The binder covered a surface built from a helix, an adjoining stretch of beta strand and both ends of the target chain, presenting aromatic and aliphatic side chains alongside arginines. The target was a NIPSNAP domain-containing protein from Nevskiaceae, and the starting design was an 80-residue minibinder with three helices and a C-terminal tail.

Target sequence: MSVFLVDRLIARPGRARELLRAYRERYVPGAQARGLRLERTLLSPPLWLEEQSNTLEFVWAMDGAAGFWAMTLQARPDPAMQGWWREAQELIESRERYLCAAVEELPSC

Starting binder sequence: SLEEYLEEEESIILSYFKDAGVSEEQIEKYMSDYRRRAERLLAAAAAGSGLSPEELRLRAETIVLAIMAVATREDPEKLF

The two are predicted to dock like this:
Amino acid sequence: MSVFLVDRLIARPGRARELLRAYRERYVPGAQARGLRLERTLLSPPLWLEEQSNTLEFVWAMDGAAGFWAMTLQARPDPAMQGWWREAQELIESRERYLCAAVEELPSC
Amino acid sequence: SLEEYLEEEESIILSYFKDAGVSEEQIEKYMSDYRRRAERLLAAAAAGSGLSPEELRLRAETIVLAIMAVATREDPEKLF
Repeated sequence: MSVFLVDRLIARPGRARELLRAYRERYVPGAQARGLRLERTLLSPPLWLEEQSNTLEFVWAMDGAAGFWAMTLQARPDPAMQGWWREAQELIESRERYLCAAVEELPSC
Repeated sequence: SLEEYLEEEESIILSYFKDAGVSEEQIEKYMSDYRRRAERLLAAAAAGSGLSPEELRLRAETIVLAIMAVATREDPEKLF
């Protein structure tokens, strides 16, 4: 079953492009090394705002519960991952993370 | 076996919640929900559900992920 981990990051006003660059440079390589596949990077609203907040959504894919645990358990002992989120706070107004699957792959009952 | 898988995953989930500093009250809530769902699946399997081993494993994986998804949504600072 395909499992998706979604990072929804609301950037501080005018900081979204800077946040995207930092995420790609500092988070993405580690996530890929843990077996995550970046399927989508989305921006809302669909233009860069200079004085207002944008939301960035990063859709990561992994293979089943085993993929979820492989990512989760490898990330916990990595101080760089914890340091990244702490340092990113100056760019991020708020963040949310949620786990989902494609509806079509869910068991019927 | 399905029972072994569900028991192994229960242990992993519990250990993860404790290491993440989830409150004992919330741990009891999440693990009670896990056990209830696991027991229901095992009962269906024992009664001859007609589901393949692959389909039973998919449902077991869904239980694990559902518990973790709910916990992540409710305690994002401890589980992020």

All structures and changes in binding described here came from computation, and none was checked by experiment.

At the start, the binder's first helix lay against target Trp69, its third helix ran from target Met1 and Pro107 across Phe68 to Leu99, and its tail reached target Trp85 and Arg97. Each step applied edits to the reference, meaning the best design up to that point.

Step 1 was T62I/K78A, and the predicted binding verdict was an improvement. On the third helix, binder Thr62 had only grazed target Met1 and Pro107, whereas Ile62 rested against both, as suits a larger hydrocarbon side chain beside two nonpolar residues. In the tail, binder Lys78 had made no lasting contact, while the backbone of Ala78 formed a hydrogen bond with target Arg76. Either edit could have helped, and both were carried forward.

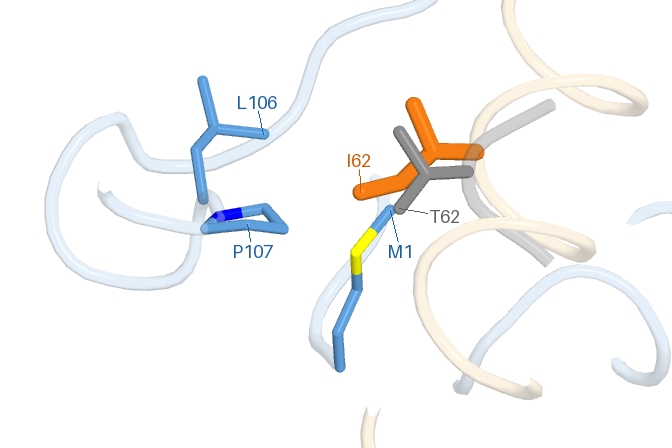
T62I beside target Met1, Leu106 and Pro107, with the old side chain gray, the new one orange and the target's residues blue. These views use one predicted model apiece and draw its polar contacts as dashes; the text counts only contacts that most of the models share.

In step 2, introducing A69M left the predicted affinity about where it was. Binder Ala69, on the third helix, already touched target Leu99, and methionine extended that contact to Cys100. The extra nonpolar reach apparently bought little, and the reference stayed as it was.

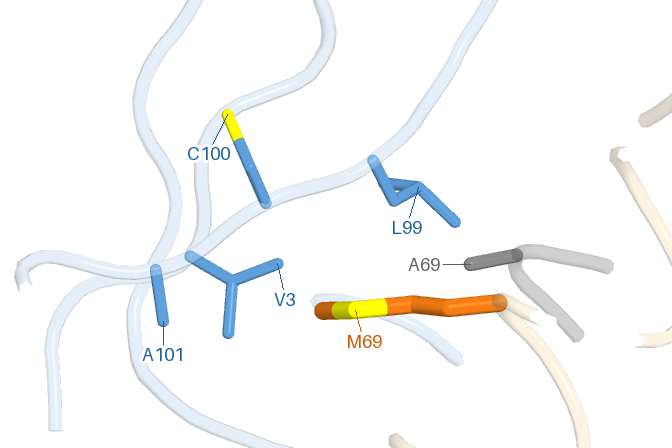
A69M with target Val3, Leu99, Cys100 and Ala101.

Step 3, Y16L/A44E, was predicted to be detrimental to binding. On the first helix, binder Tyr16 had lain against target Trp69, Thr72 and Arg76 and hydrogen-bonded to that arginine. Leucine still met Trp69 and Arg76 but lost both Thr72 and the hydrogen bond. Binder position 44, on the second helix, had no regular target contact in either form, so losing the tyrosine was the likelier cause. Neither edit was kept.

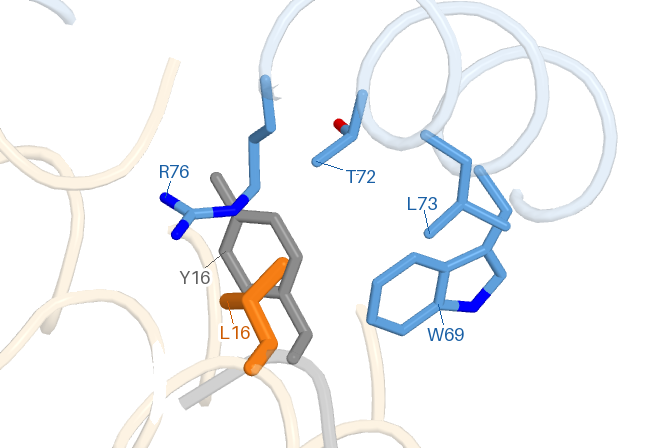
Y16L with target Trp69, Thr72, Leu73 and Arg76.

Adding A69D in step 4 was expected to make binding tighter. Binder Asp69 kept the alanine's contact with target Leu99 and added a hydrogen bond to that residue's backbone, while the backbone of binder Phe80 gained one to target Arg97. A short carboxylate can accept a bond from an exposed strand amide, which alanine and methionine side chains cannot readily do, and this probably explained the gain. The edit joined the reference.

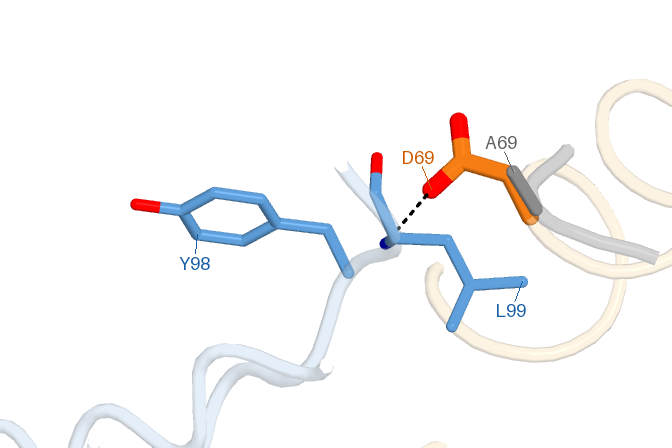
A69D next to target Tyr98 and Leu99.

For I62S in step 5, the computed verdict was much worse binding. Binder Ile62 had sat against target Met1 and Pro107, but serine merely brushed Met1 and Leu106. Binder Glu61 picked up contacts with target Met1 and binder Tyr16 with target Leu73, yet binder Glu9 and Ile12 lost hold of target Trp69, and Tyr16 of target Thr72. This single edit suggested that nonpolar bulk at position 62 helped seat the whole binder. Ile62 was retained.

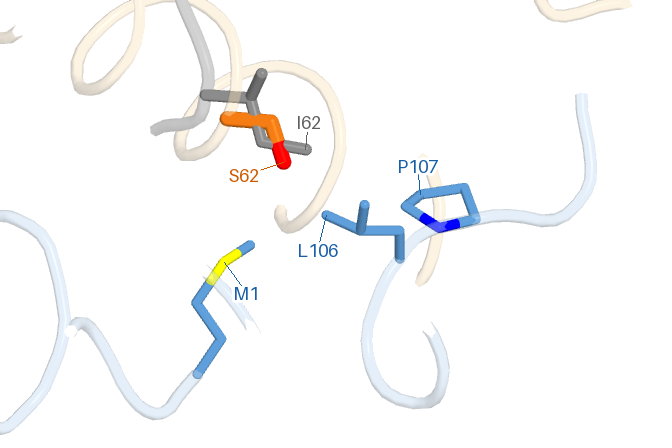
I62S with target Met1, Leu106 and Pro107.

Introducing E9R/P76W in step 6 sharply lowered the predicted affinity. Binder Glu9, on the first helix, had hydrogen-bonded to target Trp69, whereas arginine, which cannot accept a bond from the indole NH, found no stable partner. In the tail, binder Pro76 had only skimmed the target strand. Tryptophan there pressed against target Trp85, Arg95 and Arg97, but binder Phe80 lost target Leu5, Thr72 and its bond to Arg97. The large ring may have displaced the tail, although the two effects could not be separated. The pair was dropped.

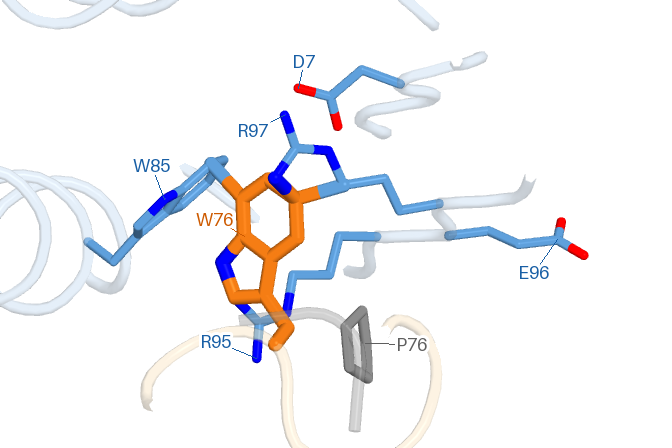
P76W among target Asp7, Trp85, Arg95, Glu96 and Arg97.

Step 7, T72I/E77H/F80M, was predicted to benefit binding. On the third helix, binder Thr72 had touched only target Arg97, while isoleucine also reached the nonpolar Phe68 and Leu99, and binder Leu65 gained target Leu99 too. In the tail, binder His77 kept the glutamate's contact with target Trp85, added a hydrogen bond to it and leaned on Arg95. Binder Met80 gave up the phenylalanine's packing against target Leu5, Phe68, Met71, Thr72 and Arg97, but its backbone bonded to target Tyr27 and Arg34 as well as Arg97. This step alone could not divide the credit, and all three edits entered the reference.

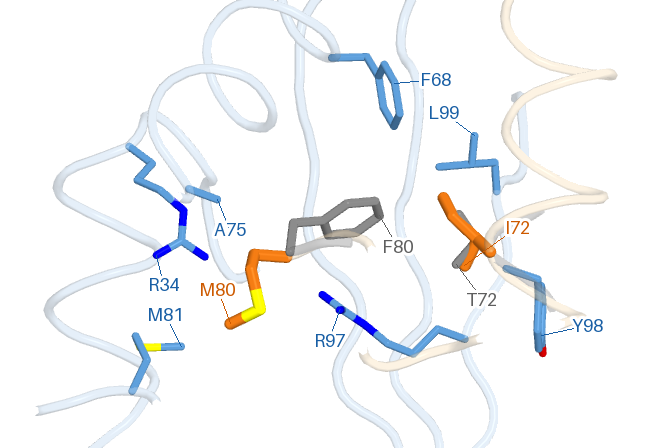
F80M and T72I with target Arg34, Phe68, Ala75, Met81, Arg97, Tyr98 and Leu99.

Adding D19Y/M80F in step 8 was expected to make little difference to binding. Binder Asp19, on the first helix, had no persistent target contact in the reference, while tyrosine lay against target Arg76 and hydrogen-bonded to its backbone. Binder Phe80 recovered its former packing but lost the bonds to target Tyr27 and Arg34. The added contacts brought no net gain, so the reference stood.

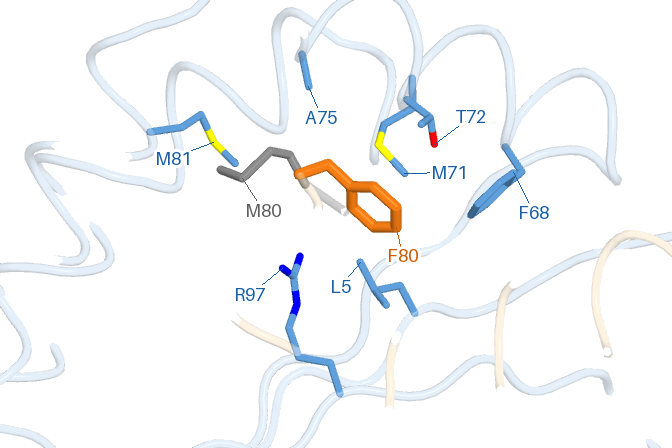
M80F with target Leu5, Phe68, Met71, Thr72, Ala75, Met81 and Arg97.

The predicted verdict on M68W/L79N in step 9 was worse binding. Binder Met68, on the third helix, had nestled against target Phe68 and Trp69, whereas tryptophan met Phe68 and Thr72. Binder Ile13 and Tyr16 also lost target Trp69, and binder Leu65 lost target Phe68, as though the bulky ring had wedged the surfaces apart. In the tail, binder Asn79 traded the leucine's backbone bond to target Arg97 for contacts with Ala75, Met81 and the Arg76 backbone. Either edit could have been responsible, and both were discarded.

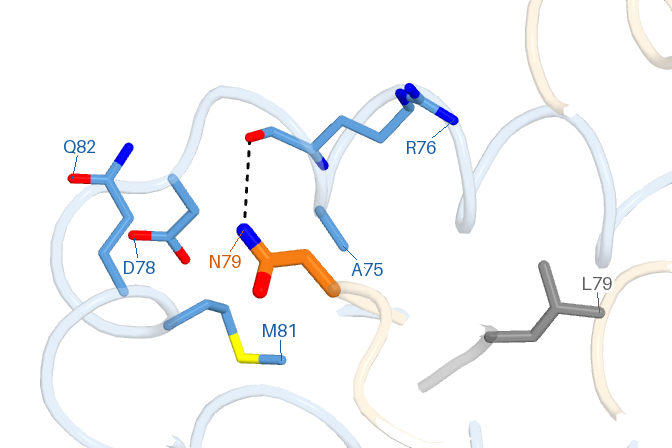
L79N with target Ala75, Arg76, Asp78, Met81 and Gln82, the old binder laid onto the new pose.

In step 10, introducing L58M/M68K reduced the modelled affinity. Binder Leu58, on the third helix, had rested on target Met1 and Pro107, but methionine hardly reached Met1 and Glu105. Binder Lys68 still met target Phe68 and Trp69 and added a bond to the backbone of target Ala65. However, binder Val64 lost target Trp69, and binder Leu65 lost target Phe68 and Leu99. A charge in this nonpolar patch may have been costly, as may the looser fit at position 58. The reference was unchanged.

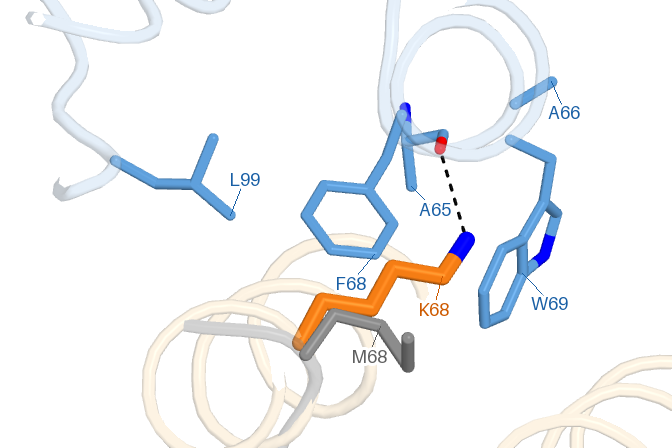
M68K with target Ala65, Ala66, Phe68, Trp69 and Leu99.

Step 11, Y5R/Y16R/I72V, was computed to be unfavorable for binding. On the first helix, binder Arg5 lost the tyrosine's faint contact with target Ala65, and binder Arg16 kept target Trp69 but exchanged Thr72 for Leu73. Binder Val72, one carbon smaller than isoleucine, no longer reached target Leu99, and binder Leu65 came away from target Phe68 and Leu99. Thinner packing plausibly contributed, but no edit could be singled out and none was adopted.

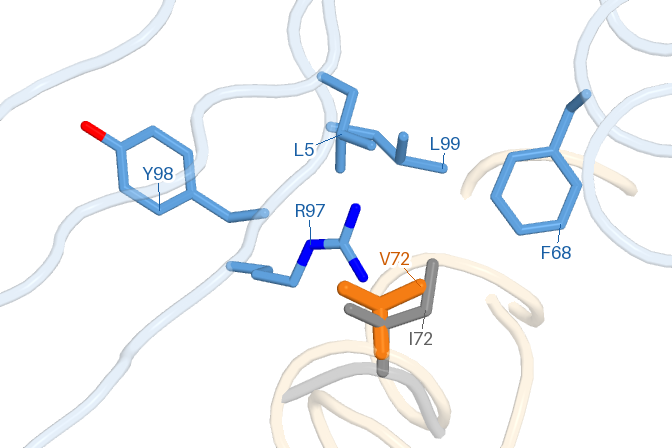
I72V with target Leu5, Phe68, Arg97, Tyr98 and Leu99.

Adding M68H/M80F in step 12 was expected to make binding far weaker. Where binder Met68 had fitted against target Phe68 and Trp69, the more polar, less flexible histidine only grazed Phe68 and Leu99. Binder Glu9 and Val64 lost target Trp69 as well. Binder Phe80 kept backbone bonds to target Tyr27 and Arg97, lost the one to Arg34, and touched Thr72 and Arg97. Since M80F had been tolerated in step 8, histidine was the stronger suspect. The reference was kept.

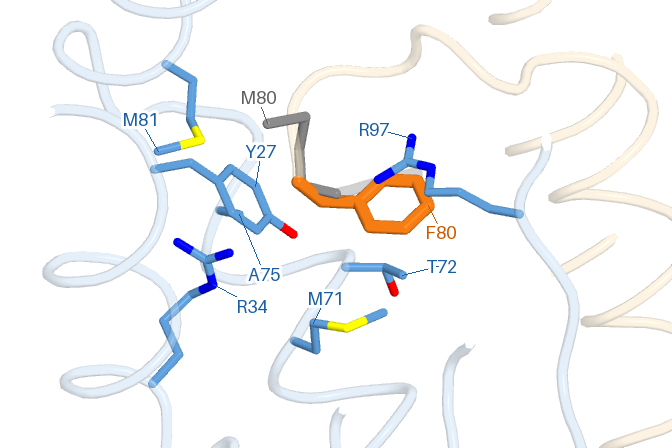
M80F with target Tyr27, Arg34, Met71, Thr72, Ala75, Met81 and Arg97.

For I12K/D19Y/M80F in step 13, the predicted verdict was steady binding. On the first helix, binder Lys12 lay against target Trp69 as isoleucine had, presumably using the hydrocarbon part of its side chain. Binder Tyr19 again engaged target Arg76, and binder Phe80 regained its packing while keeping backbone bonds to target Tyr27 and Arg97. Position 12 seemed tolerant, but the edits were not carried forward.

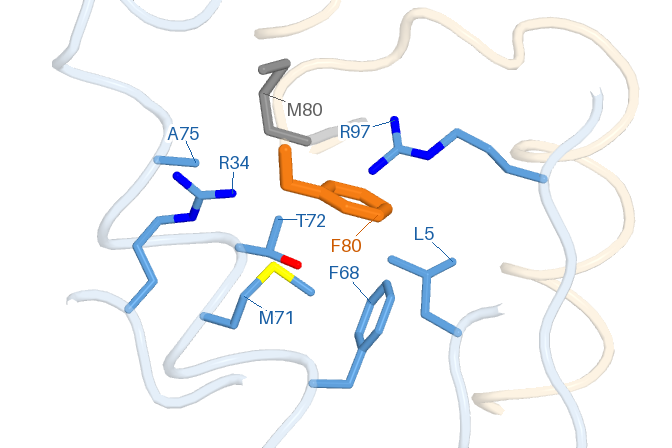
M80F with target Leu5, Arg34, Phe68, Met71, Thr72, Ala75 and Arg97.

Introducing M80F alone in step 14 left the predicted affinity essentially unchanged, and Met80 stayed. Binder Phe80 exchanged the backbone bonds to target Tyr27 and Arg34 for packing against target Leu5, Phe68, Met71, Thr72 and Arg97, apparently an even trade. This implied that the gain in step 7 came from T72I, E77H or both, and further implicated M68H in step 12.

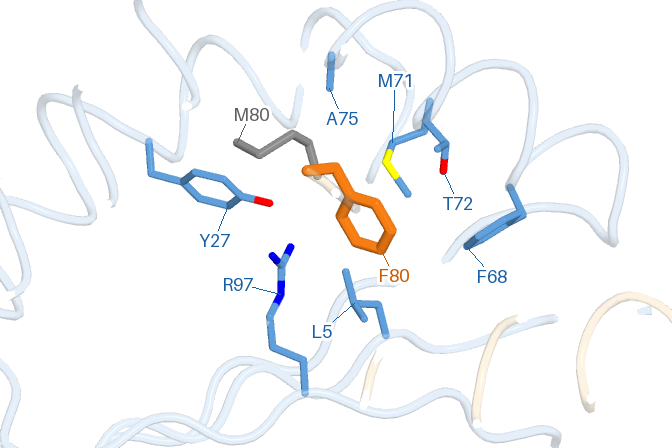
M80F with target Leu5, Tyr27, Phe68, Met71, Thr72, Ala75 and Arg97.

Step 15, L58A/D69M, was predicted to be strongly detrimental to binding. Binder Ala58 fell short of target Met1 and Pro107, both of which leucine had covered. Binder Met69 touched target Tyr98 and Leu99 but lacked the aspartate's bond to the Leu99 backbone. Binder Leu65, Ile72 and Arg73 also lost target Leu99, Arg97 and Tyr98, respectively. Steps 2 and 4 suggested that removing the aspartate explained part of the loss, with the missing leucine possibly adding to it. Both edits were rejected.

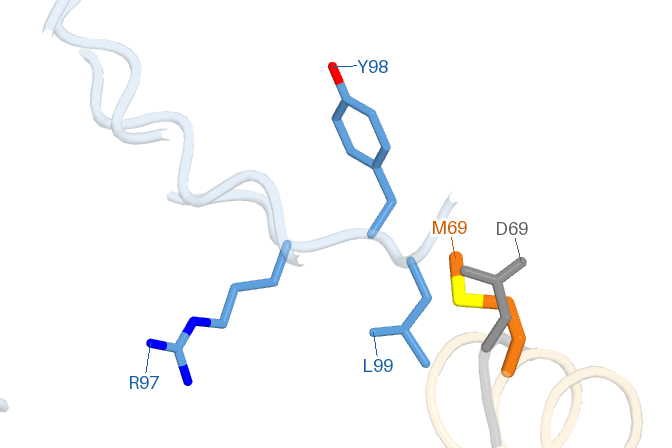
D69M beside target Arg97, Tyr98 and Leu99.

Adding E61I/R73K/M80W in step 16 was expected to make binding much weaker. On the reference's third helix, Glu61 had touched target Ala65 and bonded to its backbone, and Arg73 had rested on target Tyr98, while binder Met80 had anchored the tail through its backbone. Isoleucine could not have made the glutamate's side-chain bond, but the variant could not be placed reliably on the target, so no new contacts were available to explain the result. It was set aside.

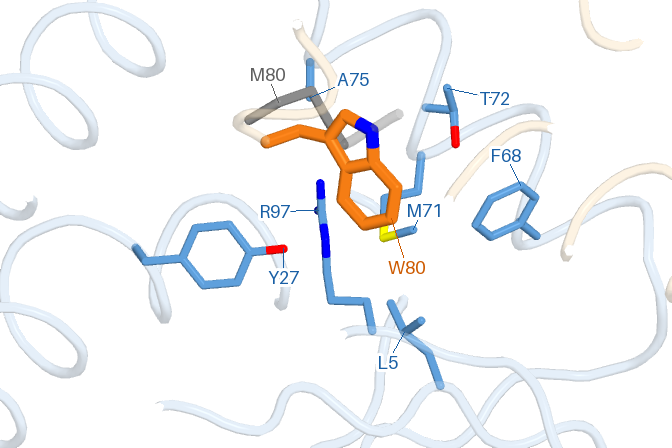
M80W with target Leu5, Tyr27, Phe68, Met71, Thr72, Ala75 and Arg97.

The best design overall was the reference from step 7, carrying T62I/A69D/T72I/E77H/K78A/F80M. It was predicted to bind far better than the starting design, and its interface was modelled with confidence.

Final binder sequence: SLEEYLEEEESIILSYFKDAGVSEEQIEKYMSDYRRRAERLLAAAAAGSGLSPEELRLRAEIIVLAIMDVAIREDPHALM

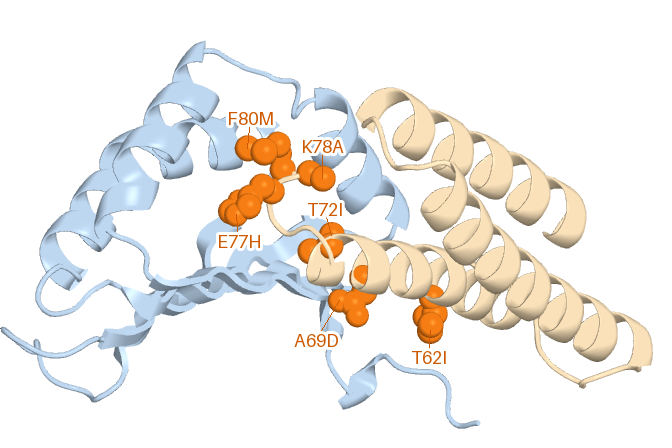
The whole final complex, with the target pale blue, the binder pale orange and the side chains that differ from the start as orange spheres.

The predictions favored a binder whose third helix laid a continuous nonpolar face on the target: Leu58 and Ile62 over target Met1 and Pro107, then Leu65, Met68 and Ile72 across target Phe68, Trp69 and Leu99. Beside that face, they favored a short hydrogen-bond acceptor, binder Asp69, at the backbone of target Leu99. The evidence was cleanest for positions 62 and 69, which were edited singly. Designs also fared better with binder Glu9 and Tyr16 at target Trp69, and with binder His77 at target Trp85, though those positions changed only in combination. Binder position 80 accepted methionine or phenylalanine, with its backbone bonded to target Arg97, and positions 12 and 19 appeared permissive.

The changes to avoid were a small polar residue at binder position 62 and probably histidine at 68. With less certainty, the predictions also disfavored tryptophan or lysine at 68, replacing Leu58, Glu9 or Tyr16, and a bulky ring at 76. New peripheral contacts did not make up for loosening the binder's hold on target Phe68, Trp69 and Leu99.